Engineer: How does a small helical protein hold on to a site crowded with arginines, a lysine and aspartates, where water competes for every polar group? The target is a Nudix hydrolase domain-containing protein from Hyphomicrobiales.

Target sequence: MSTEDLTKEVKVERTEESNDPAAQPLRPKDASTLLILDRKPDGSLHLLMGKRHMAHKFMPGKFVFPGGRVDSDDSRAKYVRDYHPDVLTKLNYDKKQIKTESRLRALAVAAIRETYEEAGIFIGCKADENTGPIGPGFEAFDELGIQLDLEPMRYVARAITPPGRTRRFDARFFAVWADQIAHKLETGVGPTDELEELQWLPIEQCKELDLPRITLAVLTDLEHRLANDPDLSPDGPVPYYYWKNDSFAREEI

Starting minibinder: FSEKFMKSFEAALADYKEKGESIEDFEQETYDFLRDKMDDDEVDKKTDEELREMARELIAEYL

Co-folded model of the target and the binder:
């Protein structure tokens, strides 16, 4: 949050009341973020970002990638293809609170749902076979005959918010190519009014924005990966950031 | 429990009854519903085992 806000100070103080010496740190909430990639004919790489409304309570006017918390309804969503096996193997690493196969799939489903809700972008495919309704939050997909497809999703980073924060996330970052966009709302933004506009930005320009440090690290890692792996192979390395022994740790999955 | 939670739980319960998923998976799914759908302040005050007991109790009430 870039503004001083009395509501923020009150929230932080109340959440920290649960932070007594005998208490466990807050459990991170599962979250997913989606990086949509477009390689232009000249070879340059662009990413889709959204700008938050200036009137938004949290992070007004900041550029963000689509994303949000995993919802338990996402675990029951229907999809026509599972993750690539190599992606699934990497998602199984150090699962923390994820205990079911359906919850692992909810990670990508949440990324797709949040992308529609915030950006009005439909990641999916139109297929002849109908699997029935996808699930809550996907009514607009159902109306357009767009189905979910997890196979094109690539796992590109993971980051866990350090302990002692008033809100903690275990965030999985997915990437997908822009040719997986099946539809875009004519409004140019999503129905939740979360973002005021969308912009395709060269990755170099994204790195110049005022972004969280972890987001900058993810972009730097993605850029390095794509330099040696231009097609974003499903078995590529996944940087994993977490707090350990009073310092920020990084490993590769 | 909120209206939103109960709508989601009832849908999951109907699927469990019709599709025969394992009771273990349904218990875990109900636990996930509690973590995701309850107010964060309430969830953060409870231990993992307390939430799992709540899931089992909810299932016993409606199953």

Analyst: The structures, and whether each mutation strengthens or weakens binding, are computed predictions that no measurement has checked. Each round mutates the incumbent, the best binder so far. I label target residues as such; all others are the binder's.

Engineer: What does D15E+D44W do, in helices 1 and 3?

Analyst: It is strongly disfavored by the calculation. D15 originally forms a salt bridge with target R76, while D44 pairs with target K29 and rests against target L26. The variant cannot be placed reliably. Replacing a charge with a bulky ring may be the larger disturbance, but neither mutation is isolated.

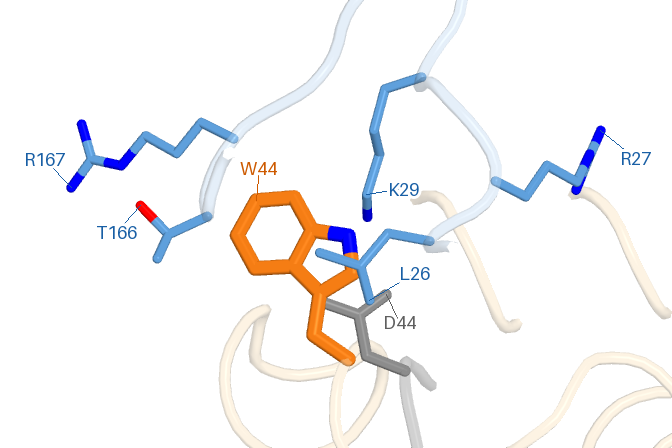
D44W beside target L26, R27, K29, T166 and R167, with the old side chain gray, the new one orange and target residues blue. The close-ups each come from a single predicted structure, whose polar contacts are dashed; the description keeps to bonds found in a majority of the models.

Engineer: And D36L, in helix 2?

Analyst: It is predicted to be very harmful. D36 lies against target D71 and S72, hydrogen-bonds to that serine's backbone and pairs with target R103. Leucine cannot make those polar contacts, which probably explains why no dependable binding mode emerges.

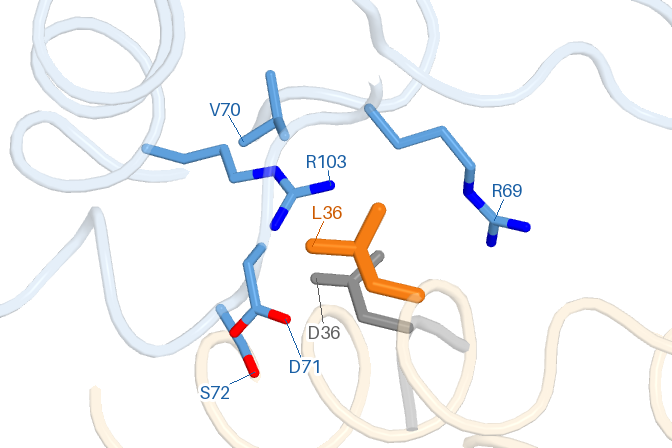
D36L laid onto the earlier design's pose, with target R69, V70, D71, S72 and R103.

Engineer: What about D44E+R52K, in helices 3 and 4?

Analyst: That variant is predicted to bind more weakly. E44 keeps the contacts with target L26 and K29 and adds a salt bridge to target R27, while position 52 has no lasting contact either way. D36 stops touching target D71, but the contacts do not clearly explain the decline.

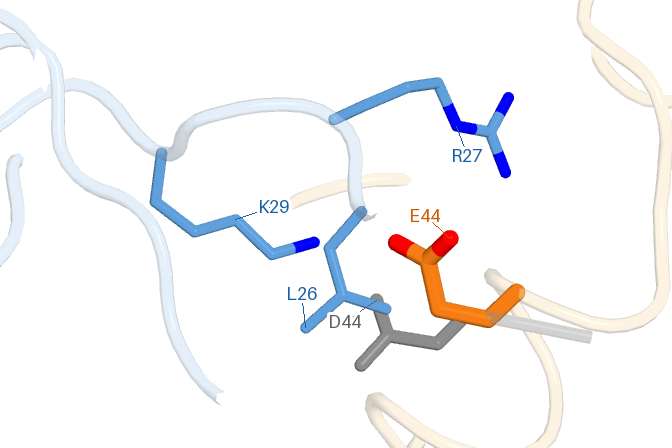
D44E with target L26, R27 and K29.

Engineer: How does S8L+K37A fare, in helices 1 and 2?

Analyst: It is much less likely to bind, by the model. Position 8 trades a hydrogen bond to target D73 for packing against target D73 and R76. Alanine removes K37's salt bridges to target D71 and D73. K4 takes over those aspartates, apparently without compensating, and D36 now sits near the like charge of target D71.

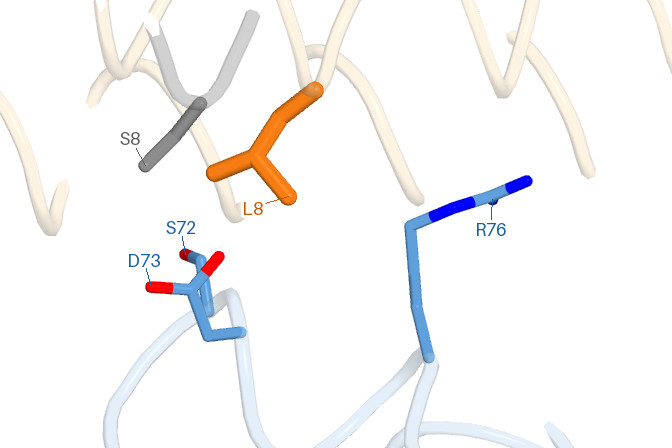
S8L with target S72, D73 and R76.

Engineer: And S8D+D40L, in helices 1 and 3?

Analyst: The calculation strongly disfavors it and yields no trustworthy complex. Aspartate would put a negative charge where S8 hydrogen-bonds to target D73, and leucine cannot keep D40's salt bridge to target R69. Either could be responsible.

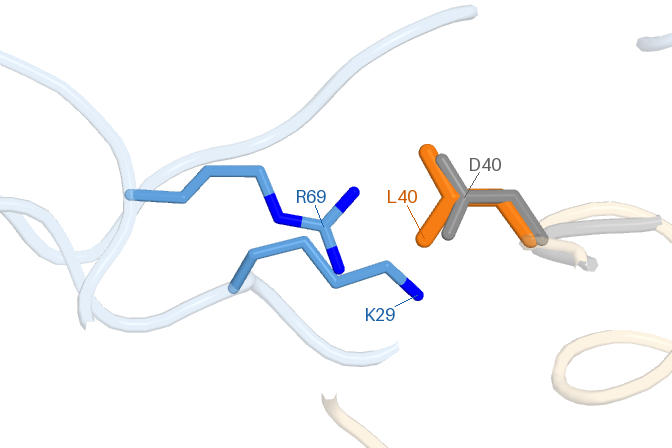
D40L superimposed on the earlier design's pose, with target K29 and R69.

Engineer: What happens with R35Q, in helix 2?

Analyst: It is predicted to be helpful and becomes the incumbent. R35 touches target Q97 but lies near positively charged target R103. Q35 hydrogen-bonds to target Q97 and, through its backbone, to target R69. A neutral amide plausibly relieves repulsion while still suiting a polar surface.

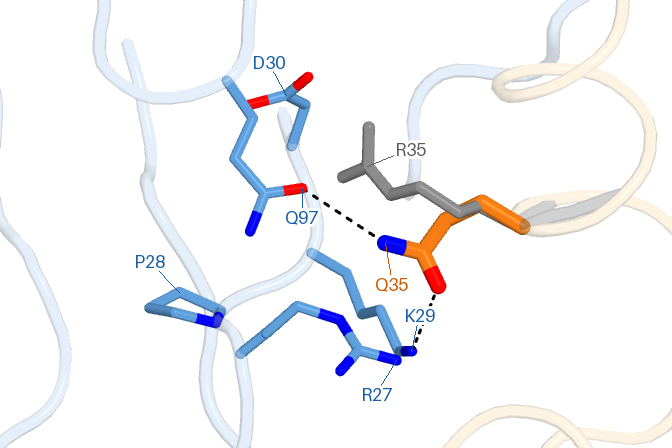
R35Q with target R27, P28, K29, D30 and Q97.

Engineer: What does A11Q do, in helix 1?

Analyst: It is predicted to be harmless but no help, so it is not kept. Either side chain only grazes target R76. Q35 switches its hydrogen bond from target Q97 to target R27, and S8 loses its bond to target D73.

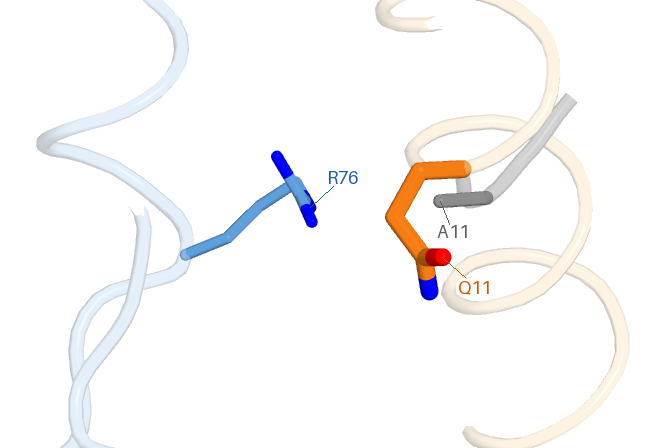
A11Q with target R76.

Engineer: And D40S, in helix 3?

Analyst: Predicted binding weakens. The salt bridge to target R69 becomes a hydrogen bond, and S8 lets go of target D73. A neutral hydroxyl seems a poorer partner for this arginine than a carboxylate.

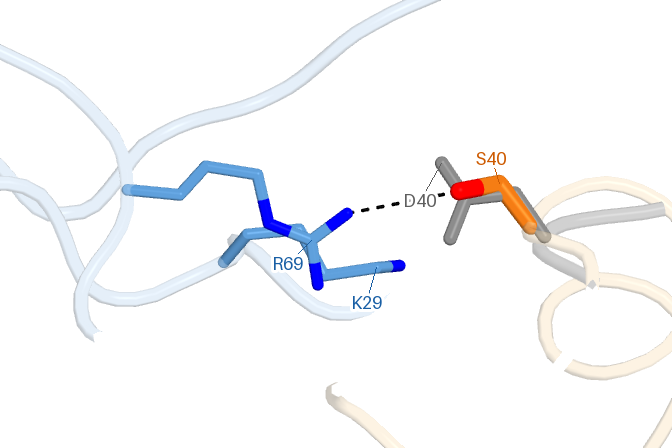
D40S with target K29 and R69.

Engineer: What about F5V, in helix 1?

Analyst: The calculation favors it, so it joins R35Q in the incumbent. Neither residue consistently touches the target. F33 and D36 actually lose packing against target S72, and Q35 loses its hydrogen bond to target Q97, so the contacts leave the gain unexplained.

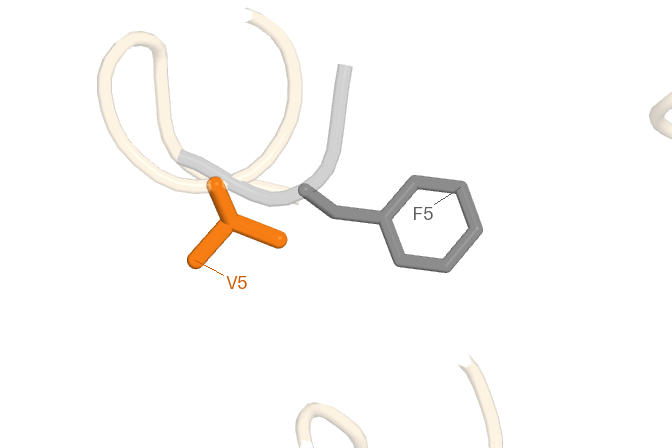
F5V, with no target residue close enough to draw.

Engineer: How does D36R fare, in helix 2?

Analyst: It is far less likely to bind, by the model, and has no reliable placement. Arginine would face target R103 with a like charge and could not replace aspartate as a hydrogen-bond acceptor for the backbone of target S72. Together with D36L, this suggests the carboxylate matters.

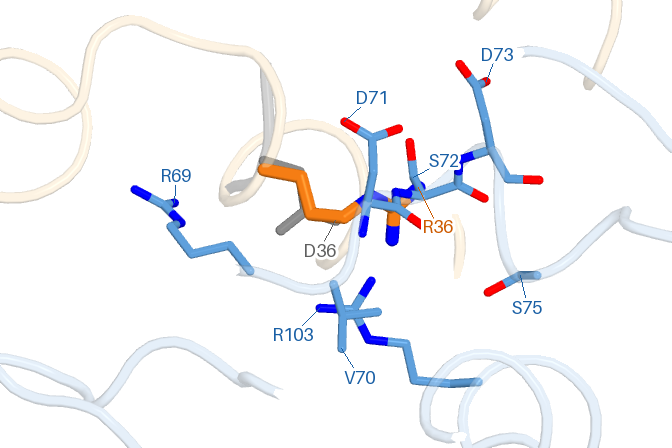
D36R laid onto the earlier design's pose, with target R69, D71, S72, D73 and R103 among its neighbors.

Engineer: And A11Y+Q35D, in helices 1 and 2?

Analyst: The pair is predicted to be harmful. Both positions previously only skim the target; now Y11 lies against target R76, and D35 forms salt bridges with target R27 and K29. However, S8 loses its hydrogen bond to target D73, and D44 its packing against target L26. Those losses may outweigh the gains, though neither mutation can be singled out.

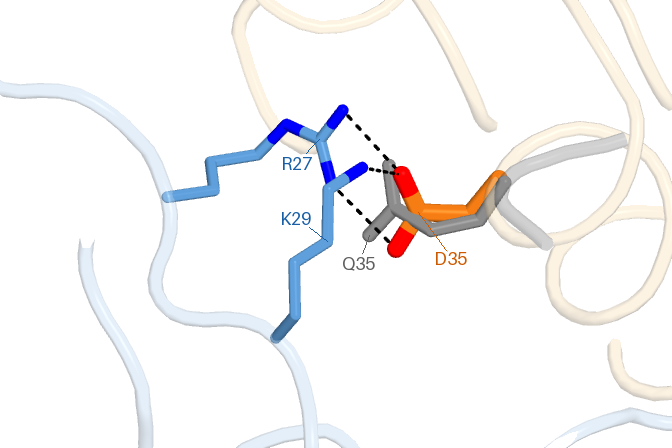
Q35D with target R27 and K29.

Engineer: What does D40Q do, in helix 3?

Analyst: It is disfavored by the calculation. Hydrogen bonds to target K29 and R69 replace the salt bridge to that arginine, which now pairs with D36. As with serine, polarity without charge appears insufficient at position 40.

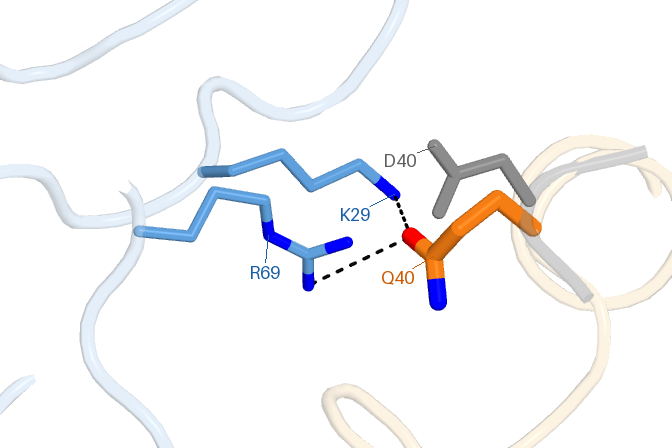
D40Q with target K29 and R69.

Engineer: What about K37H, in helix 2?

Analyst: The variant is predicted to bind much more weakly. Histidine hydrogen-bonds to target S72 but gives up lysine's salt bridges to target D71 and D73. Shorter and mostly uncharged, it is probably a poor match for this acidic patch.

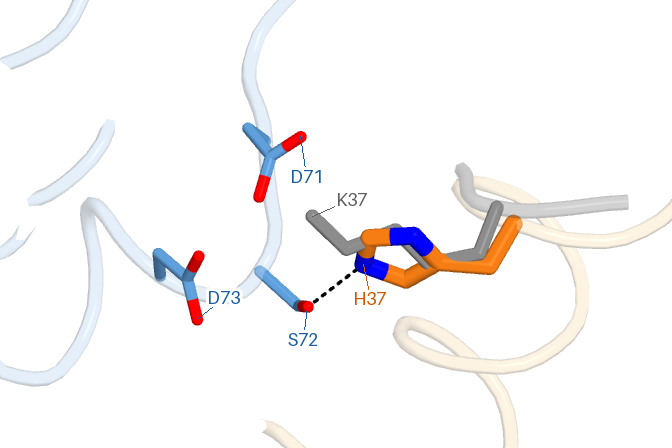
K37H with target D71, S72 and D73.

Engineer: And F33H, in the same helix?

Analyst: Predicted binding is about unchanged, and the incumbent stays. Phenylalanine scarcely reaches target S72, whereas histidine nestles against it and forms a hydrogen bond. That bond may merely replace one with water.

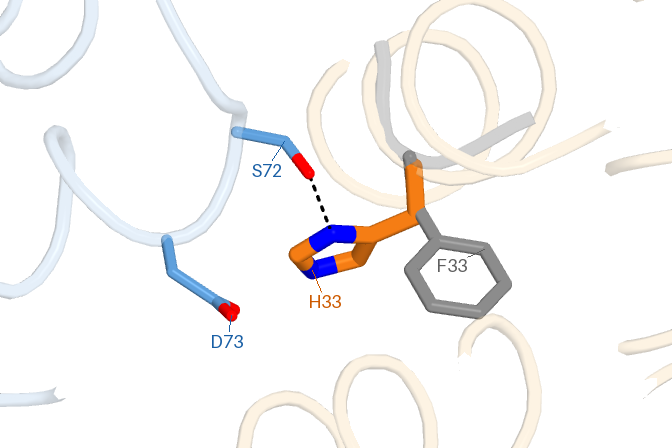
F33H with target S72 and D73.

Engineer: How does D44M fare, in helix 3?

Analyst: The model predicts great harm. Methionine keeps the packing against target L26 but loses the salt bridge to target K29, suggesting that packing alone is not enough here.

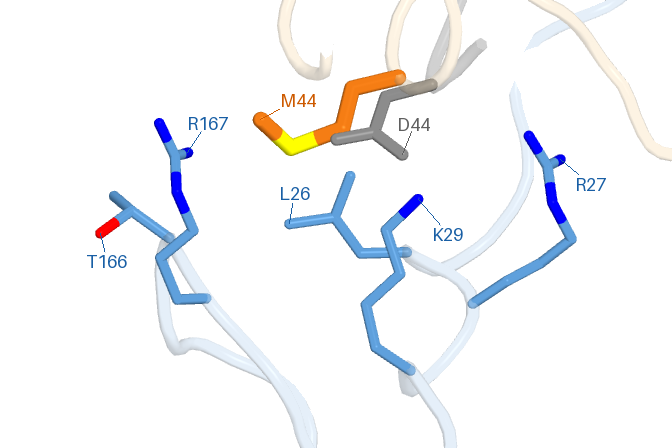
D44M with target L26, R27, K29, T166 and R167.

Engineer: What happens with A12D+D25T, in helices 1 and 2?

Analyst: This variant is predicted to bind more tightly, and both mutations enter the incumbent. Position 12 goes from touching target R76 to forming a salt bridge with it, while A11 and D15 settle against the same arginine. Position 25 only brushes target T100, before and after. The new charge pair is a plausible cause, but this round does not isolate it.

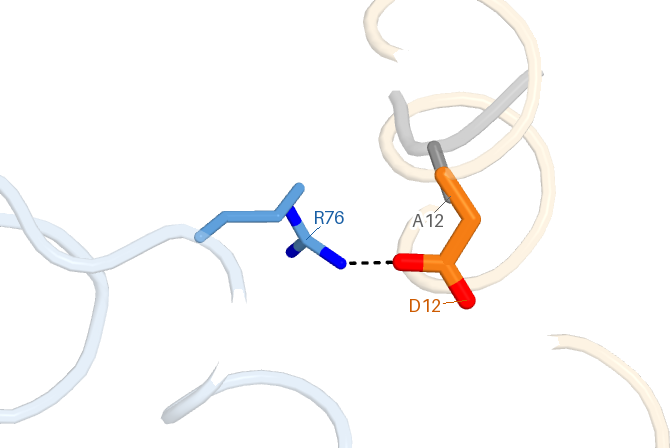
A12D with target R76.

Engineer: And D32S+F33H, both in helix 2?

Analyst: It is less likely to bind, by the model. D32 rests against target R103, which serine hardly reaches. H33 again hydrogen-bonds to target S72. A11 and D15 lose their packing against target R76, although D15 gains a salt bridge to it. F33H alone is neutral on an earlier incumbent, which points toward D32S without proving it.

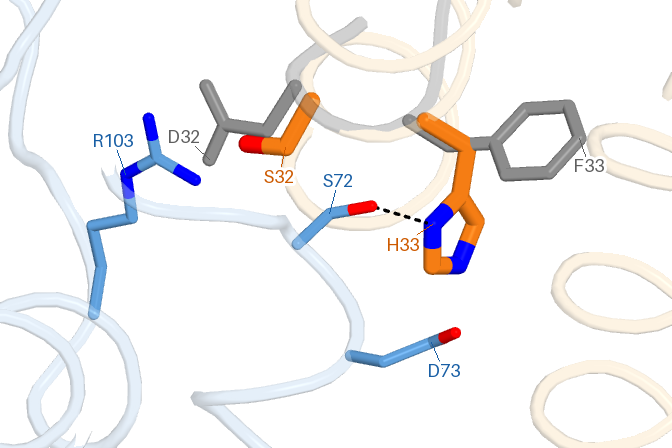
D32S+F33H with target S72, D73 and R103.

Engineer: Which design comes out best overall?

Analyst: The one carrying F5V+A12D+D25T+R35Q, which the calculation favors by a wide margin over the start, with a confidently predicted interface.

Final sequence: FSEKVMKSFEADLADYKEKGESIETFEQETYDFLQDKMDDDEVDKKTDEELREMARELIAEYL

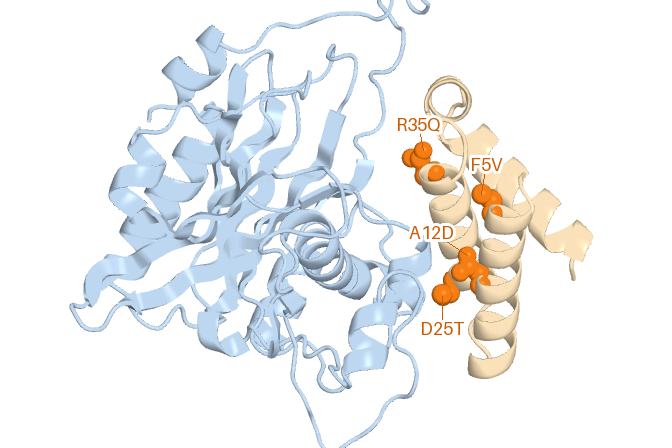
The final complex, with the target pale blue, the binder pale orange and side chains that differ from the start as orange spheres.

Engineer: What does this target want from a binder?

Analyst: The predictions favor charges matched to each patch. The clearest cases are D36 against target S72 and R103, K37 against target D71 and D73, and D44 against target K29, followed by D40 against target R69. The best design also offers D12 to target R76, S8's hydroxyl to target D73 and D32 to target R103, though these are only mutated in pairs. The backbones of V43 and K46 hydrogen-bond to target R27.

Neutral glutamine is preferred over arginine at position 35, and valine over phenylalanine at position 5, away from the interface. The predictions argue against placing positive charge near target R103, and against swapping the key charged residues for hydrophobic or merely polar ones. They also caution against chasing extra contacts, since several variants gain them and fare no better.